Side-chain swaps in a minibinder against a metallo-beta-lactamase domain protein

The target was a metallo-beta-lactamase domain-containing protein from a marine sediment metagenome.

Target sequence: MHIQVLGAHNCESQNSKLVSLLIDDVLAIDAGALTSSLSFEAQQKIKAILLTHQHYDHIRDIPTIAMNLFLRQATINVYSIPPVYDALVTHLLNDELYSNFLQQPAPNPTVRFTVIESDKPLRIEGYTVLAVPVKHNVPTVGASLAALMHLSRVS

Starting binder sequence: LSDGAEIDIDDEPVVVFTSPDGRVEIHRIEPLDNDAPDENGVLRFRRIDEPDAEYQLVLEDGEWRVYRDGEELPDIDPDSAVILRKKDRQ

This is the structural model for those sequences.
């Protein structure tokens, strides 16, 4: 299994990229600086994007990858919790700021959104994934953790 | 690890810690529970390189927190955690 850290920062500069992990070229976890580090060909290899939550540094490149794939007649599966869907459709993919790729082009929208539950592992693209935001107590620095990794086979 | 890092892992579950300052830690783990948090929202595991410590990922009041041997991890300030497993067919 190959893991690429496309970005891990909450702020962006020339040498600091927003949050995105890419697994074996096919699974992205968060979409901060997802498109800015990848060729169009690499973007088309991505089968699924799992979004942990709705903060800008985790979703910024959803509109851009949607446009790039639309222009190439491709689709992408996006998995997340209801607050993330609401943020996308209300503020980004709303036919005002950006085209609503959650509904366009018919009959096969570019972005296929699947609602998930945050407390349950998701099985996608031959992986089992639990990806969660970690909270800090107000007076304390936060902590975090998480994943089970075992090579699983899809034949 | 930081932005632009790449790593190859042969198999087995890993945990990925992402901190807002751009630090990323990737560790091979041994799960102590099922693949999912229990009914109390607790998922336990050990790092392969730290077998004497137990880590807990805990859903508390709709928020995820991480502990090492029951203590919150003040030395790491991550904003996200990823449990990732690639399944093999035998």
């Amino acid at each position: 299994m190959h893991i690429q850290v496309l970005g891990a920062h909450n702020c962006e500069s020339q040498n600091s990229k927003l949050v995105s992990l890419l697994i074996d070229d096919v699974l992205a976890i968060d979409a901060g600086a997802l498109t800015s580090s990848l060729s169009f060909e690499a973007q088309q290899k991505i089968k699924a994007i799992l979004l942990t939550h709705q903060h800008y540094d985790h979703i910024r490149d959803i509109p851009t990858i949607a446009m790039n794939l639309f222009l190439r007649q491709a689709t992408i599966n996006v998995y997340s919790i209801p607050p993330v869907y609401d943020a996308l459709v209300t503020h980004l993919l709303n036919d005002e700021l950006y085209s609503n790729f959650l509904q366009q082009p018919a009959p096969n929208p570019t972005v296929r959104f699947t609602v998930i539950e945050s407390d349950k592992p998701l099985r996608i693209e031959g992986y089992t994934v639990l990806a969660v935001p970690v909270k800090h107590n107000v007076p304390t620095v936060g902590a975090s953790l998480a994943a089970l990794m075992h090579l699983s086979r899809v034949s | 690890l930081s932005d632009g890092a790449e790593i190859d892992i042969d198999d087995e579950p890993v945990v990925v810690f992402t901190s807002p300052d751009g630090r990323v830690e990737i560790h091979r783990i041994e799960p102590l529970d099922n693949d999912a948090p229990d009914e109390n929202g607790v998922l336990r595991f050990r790092r392969i390189d730290e077998p004497d410590a137990e880590y807990q990922l805990v859903l508390e009041d709709g928020e995820w927190r991480v502990y090492r041997d029951g203590e919150e991890l003040p030395d790491i300030d991550p904003d996200s955690a990823v449990i990732l497993r690639k399944k093999d067919r035998q």

All structures and changes in binding described here were predicted by computation, and none was measured.

(1) L84A and R85P were made in the starting binder, which served as the first template, or best design so far. The modelled interface deteriorated severely, leaving no reliable pose. Binder Leu84 had rested against target Met1, Ile23, Tyr127 and Val129, while binder Arg85 paired its backbone with target Thr128. Alanine offers less hydrophobic surface and proline lacks the amide hydrogen used in strand pairing, so either swap could have been responsible.

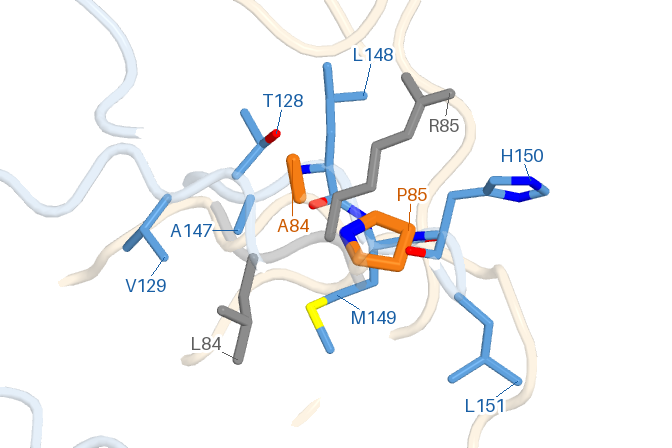
L84A and R85P laid onto the template's pose near target Thr128 and Val129, with old side chains gray, new ones orange and target residues blue. Only one of the repeated predictions is pictured each time, with dashes for its possible hydrogen bonds; only those that persist from model to model count as bonds in the text.

(2) A81W sent computed binding sharply down. Binder Ala81 had been hydrogen-bonded, backbone to backbone, with target Val132. The variant could not be placed with confidence, perhaps because an indole ring was too bulky so close to the paired strands.

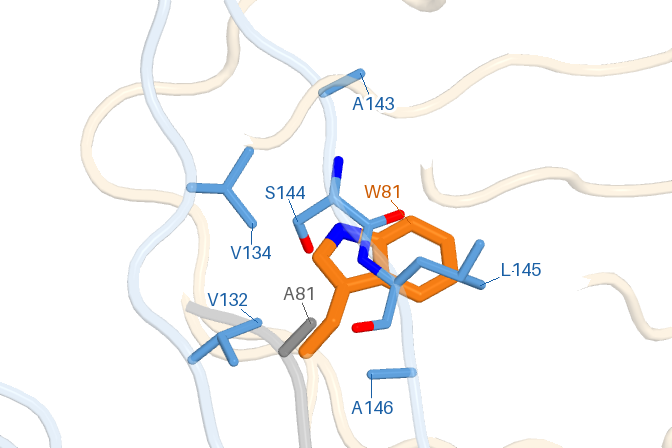
A81W laid onto the template's pose near target Val132 and Val134.

(3) I83S had a strongly negative predicted effect, and no dependable complex emerged. Binder Ile83 had paired with the backbone of target Leu130 and leaned on target Leu148. Serine is small, polar and less inclined to form strands, so it may have weakened both interactions.

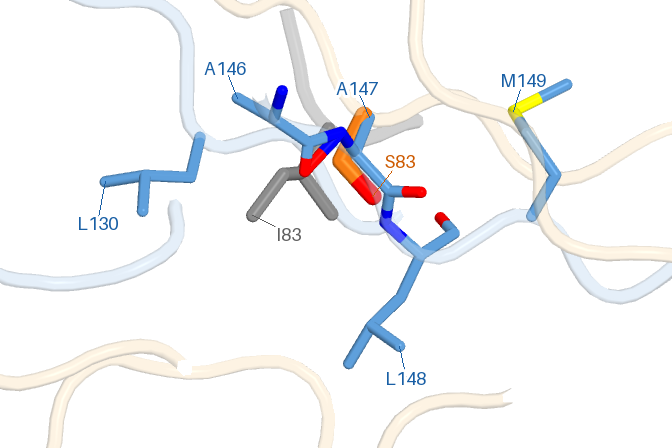
I83S laid onto the template's pose near target Leu130 and Leu148.

(4) D8E left computed binding about level. Binder Asp8 had hydrogen-bonded to target His2. In a shifted pose, the longer glutamate lay against His2 and bonded to the backbone of target Met1. One polar contact apparently replaced another, and the template was retained.

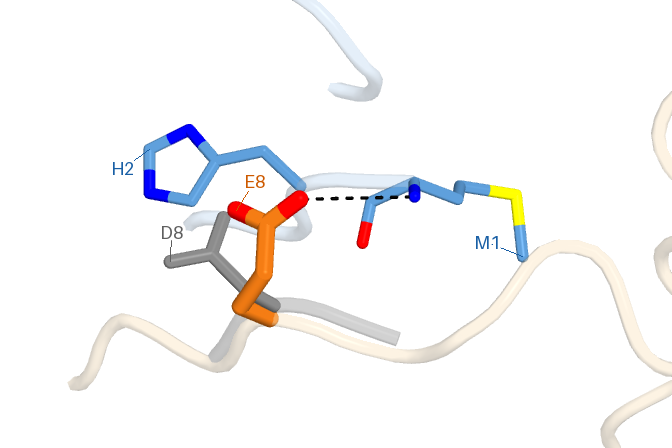
D8E beside target Met1 and His2.

(5) K86I with D88N was expected to hurt badly, and the binder's position became uncertain. Its Lys86 had formed a salt bridge with target Asp24 and touched Tyr127, while its Asp88 lay against target Arg153. Both swaps removed a charge beside an opposite one, but their effects could not be separated.

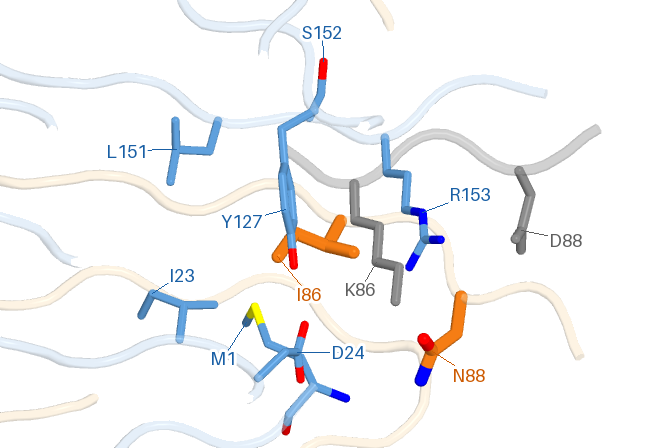
K86I and D88N with target Asp24, Tyr127 and Arg153.

(6) Under A36E, R85F and K86L, the modelled interface deteriorated greatly. Binder Ala36 had touched target Pro121, and binder Arg85 and Lys86 had engaged target Thr128 and Asp24, respectively. The variant put a charge at a nonpolar contact and made two basic residues hydrophobic. With no trustworthy pose, no single cause could be assigned.

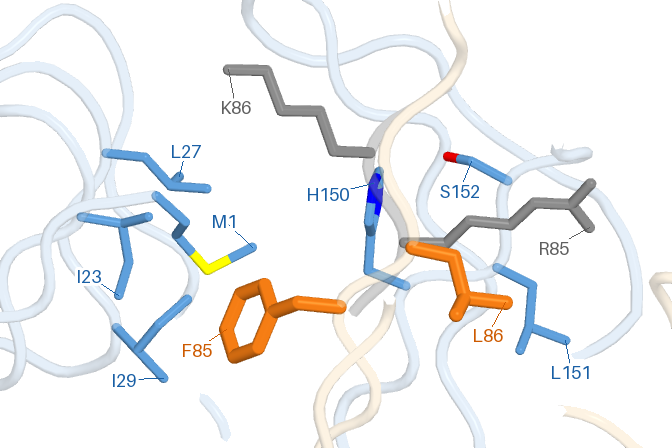
R85F and K86L near target Met1, Ile23 and His150.

(7) L1M and K86P together raised computed binding. Binder residue 1, previously without a steady contact, now grazed target Val5. Binder Pro86 gave up the Asp24 salt bridge and only brushed target Met1, Gly126 and Tyr127. As the pose shifted, binder Arg85 and Lys87 settled against target Thr128 and Tyr127, although Lys87 lost its backbone bond to target Gly126.

The salt bridge was evidently dispensable here. Proline may have stiffened the loop leaving the binder's strand, though neither swap was tested alone. This variant became the template.

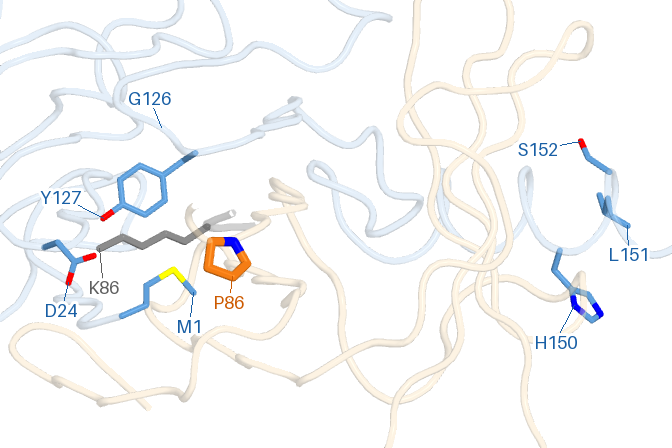
K86P with target Met1, Asp24, Gly126 and Tyr127.

(8) A81V had a large negative predicted effect on this template, and no pose was well defined. Binder Ala81 had supplied a backbone bond to target Val132, which valine could in principle also make. Its branched side chain may have fitted poorly in these surroundings, but the contacts did not show why.

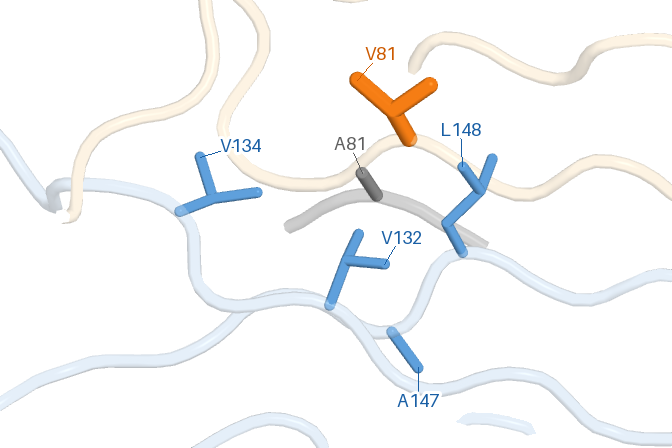
A81V near target Val132 and Val134.

(9) With A5V, I9T and S80K, the modelled interface improved. Binder residues 5 and 9 kept their backbone pairing with target Val5 and Met1, and the new threonine added a hydrogen bond to the Met1 backbone. Binder Ser80 had only skimmed target residues 132 to 134, whereas Lys80 reached target Thr52 and formed a salt bridge with Asp30.

Elsewhere, binder Trp64 gained a hydrogen bond to target Asp119, while binder Thr18 and Val82 lost contact with target Ala8 and Ile29, respectively. The new charge pair was a plausible contributor, but the gain belonged to the three swaps jointly, and all entered the template.

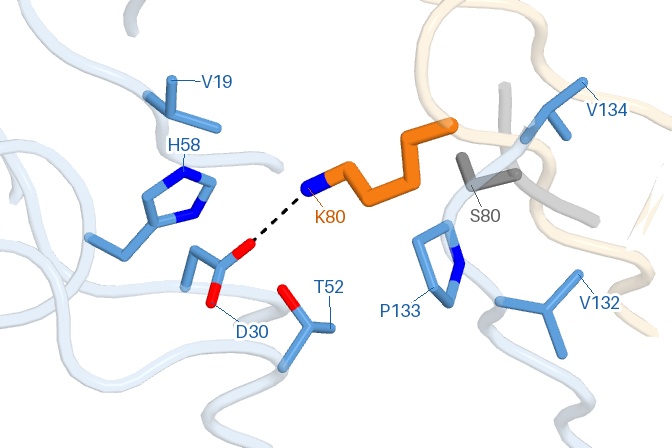
S80K with target Asp30, Thr52 and Val132 to Val134.

(10) R85V drove computed binding far down, with no credible placement of the binder. Its Arg85 had both paired with and lain against target Thr128. Valine generally suits strands, so backbone preference was an unlikely explanation. Arginine's reach or charge may have mattered instead.

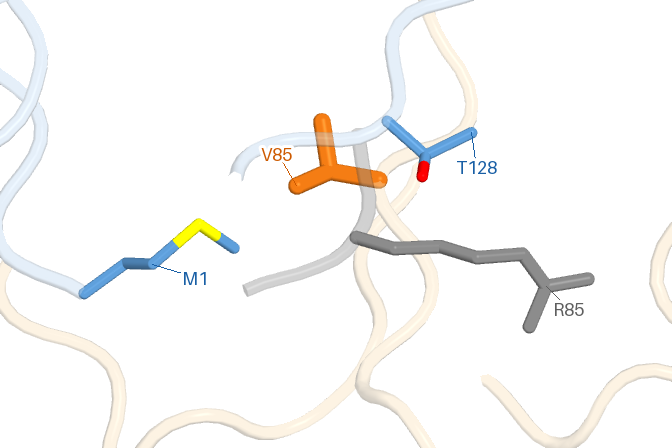
R85V laid onto the template's pose near target Met1 and Thr128.

(11) The predicted effect of D79L was strongly negative, and the complex was left poorly defined. Binder Asp79 had bonded through its backbone to target Val134. That bond needs no particular side chain, so it did not explain the result, although this end of the strand may prefer a short, polar residue.

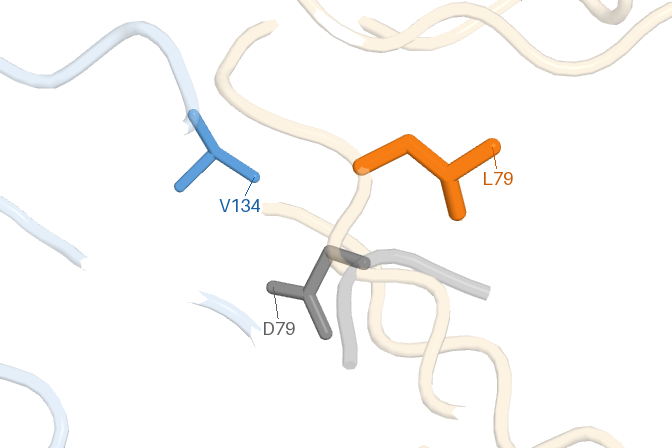
D79L beside target Val134.

(12) E6S was expected neither to help nor to hurt appreciably. Binder Glu6 had hydrogen-bonded to target His2 and touched both His2 and Gln4. Serine kept only the Gln4 contact, while binder Asp8 came to rest against His2, possibly compensating. The template kept its glutamate.

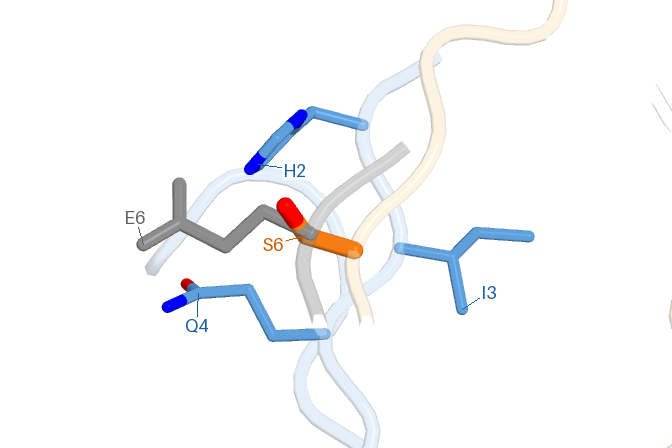
E6S beside target His2, Ile3 and Gln4.

(13) Combining P20L, R85V and K87E made the modelled interface deteriorate steeply, until no pose could be trusted. Binder Pro20 had shared a backbone bond with target Asn10, and binder Lys87 had lain along target Gly126 and Tyr127. R85V, facing target Thr128, had been very damaging by itself, so little could be inferred about the other swaps.

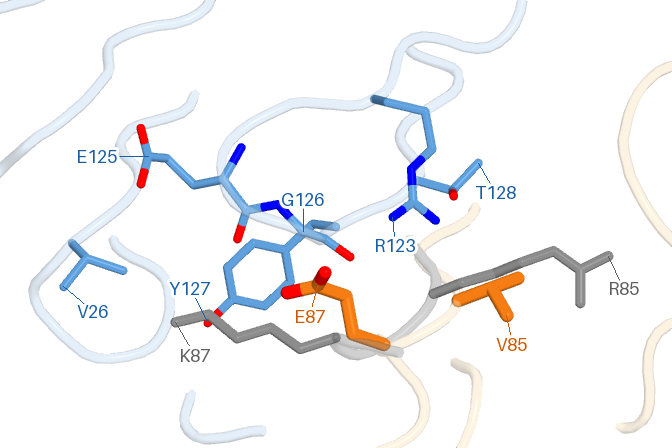
K87E and R85V laid onto the template's pose near target Glu125, Gly126, Tyr127 and Thr128.

(14) For I7E with K87E, computed binding fell heavily and the binder had no convincing position. Its Ile7 had paired with the backbone of target Ile3, a hydrophobic neighbor ill suited to a carboxylate. The charge reversal at binder position 87, by target Gly126 and Tyr127, might also have brought repulsion from target Glu125. Neither explanation was isolated.

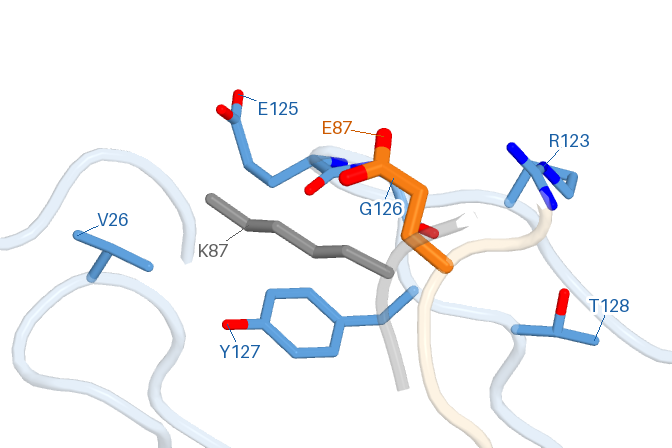
K87E laid onto the template's pose near target Arg123, Glu125 and Tyr127.

(15) W64F, G70M and D77Y were expected to hurt considerably. Binder Trp64 had hydrogen-bonded to target Asp119, touched Val132 and paired with the Lys135 backbone. In a shifted pose, phenylalanine, which lacks the indole NH, met only target Val134. Binder Tyr77 lost the hydrogen bond that aspartate had made to target His136, and binder position 70 had no steady contact before or after. The lost polar contacts probably mattered, in unknown proportions.

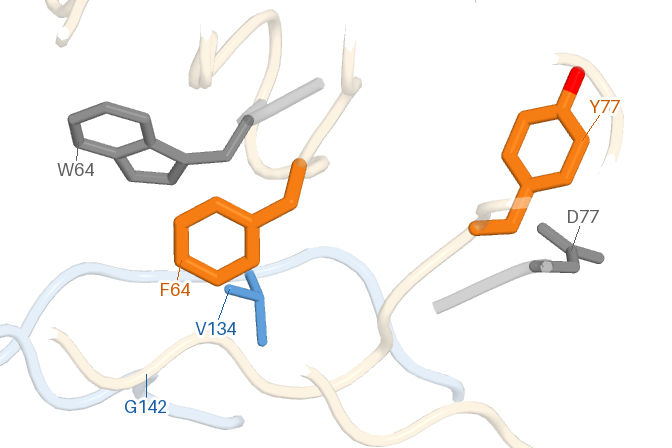
W64F and D77Y near target Val134 and Gly142, with the old binder laid onto the new pose.

(16) A81V was tried again, now on the template carrying A5V, I9T and S80K, and the predicted effect was positive. Binder Val81 kept the backbone bond to target Val132 and added side-chain contact with target Val134, which binder Trp64 now also touched. Valine apparently completed a small hydrophobic cluster.

The contrast with variant 8 suggested a dependence on context. The neighboring binder Lys80 may have held the strand in a suitable position, though that was not tested separately. The swap joined the template.

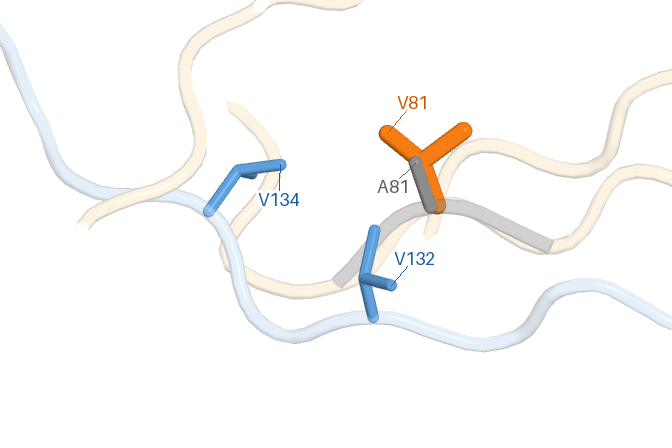
A81V against target Val132 and Val134.

(17) D35E with L59A brought computed binding down by a wide margin. Binder Asp35 had rested on target Pro121 and Thr128, whereas glutamate made a backbone hydrogen bond to target His150 in a shifted pose. Binder residue 59 traded a faint contact with target Asp119 for one with Val134. Binder Ala36 also left target Pro121, and binder Val14 left target Met1 and Ile3. The new contacts seemingly did not repay these losses, and the template stood.

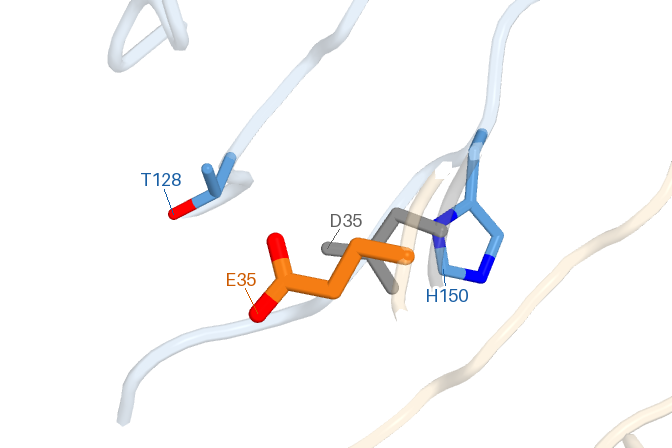
D35E near target Thr128 and His150, with the old binder laid onto the new pose.

The best design was variant 16, carrying L1M, A5V, I9T, S80K, A81V and K86P. Its interface was modelled with confidence, and its predicted binding was far better than that of the starting binder.

Final binder sequence: MSDGVEIDTDDEPVVVFTSPDGRVEIHRIEPLDNDAPDENGVLRFRRIDEPDAEYQLVLEDGEWRVYRDGEELPDIDPDKVVILRPKDRQ

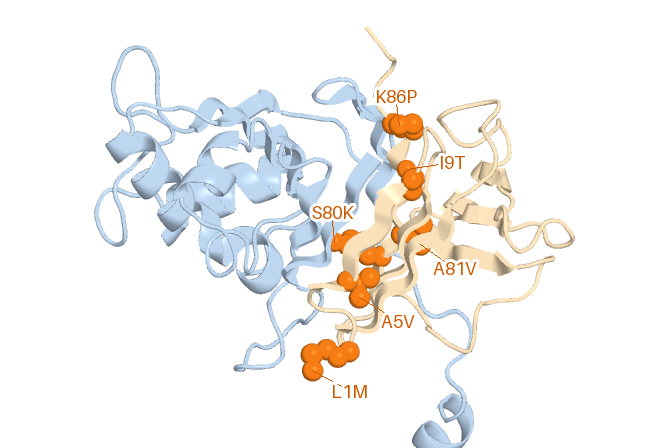
The final complex, with the target pale blue, the binder pale orange and side chains that differ from the start as orange spheres.

The predictions favored a binder that paired its backbone with two target strands: binder residues 4 to 9 along target Met1 to Val5, and binder residues 79 to 85 along target Val134 to Thr128. On the first, binder Ile7 covered target Ile3, while positions 6 and 8 each tolerated another polar residue. On the second, the favored pattern was aspartate at 79, lysine at 80 facing target Asp30, hydrophobic side chains at 81 to 84 and arginine at 85, followed by proline. Valine at 81 was expected to help only once A5V, I9T and S80K were present. Beyond the strands, the favored design kept binder Trp64 at target Asp119, binder Asp77 at target His136, and binder Asp35 and Ala36 at target Pro121.

The clearest things to avoid, each predicted to hurt on its own, were leucine at binder position 79, tryptophan at 81, serine at 83 and valine at 85. Shrinking binder Leu84, placing proline at 85 and introducing glutamate at 7 or 87 were disfavored only in combinations, so those cautions were less certain.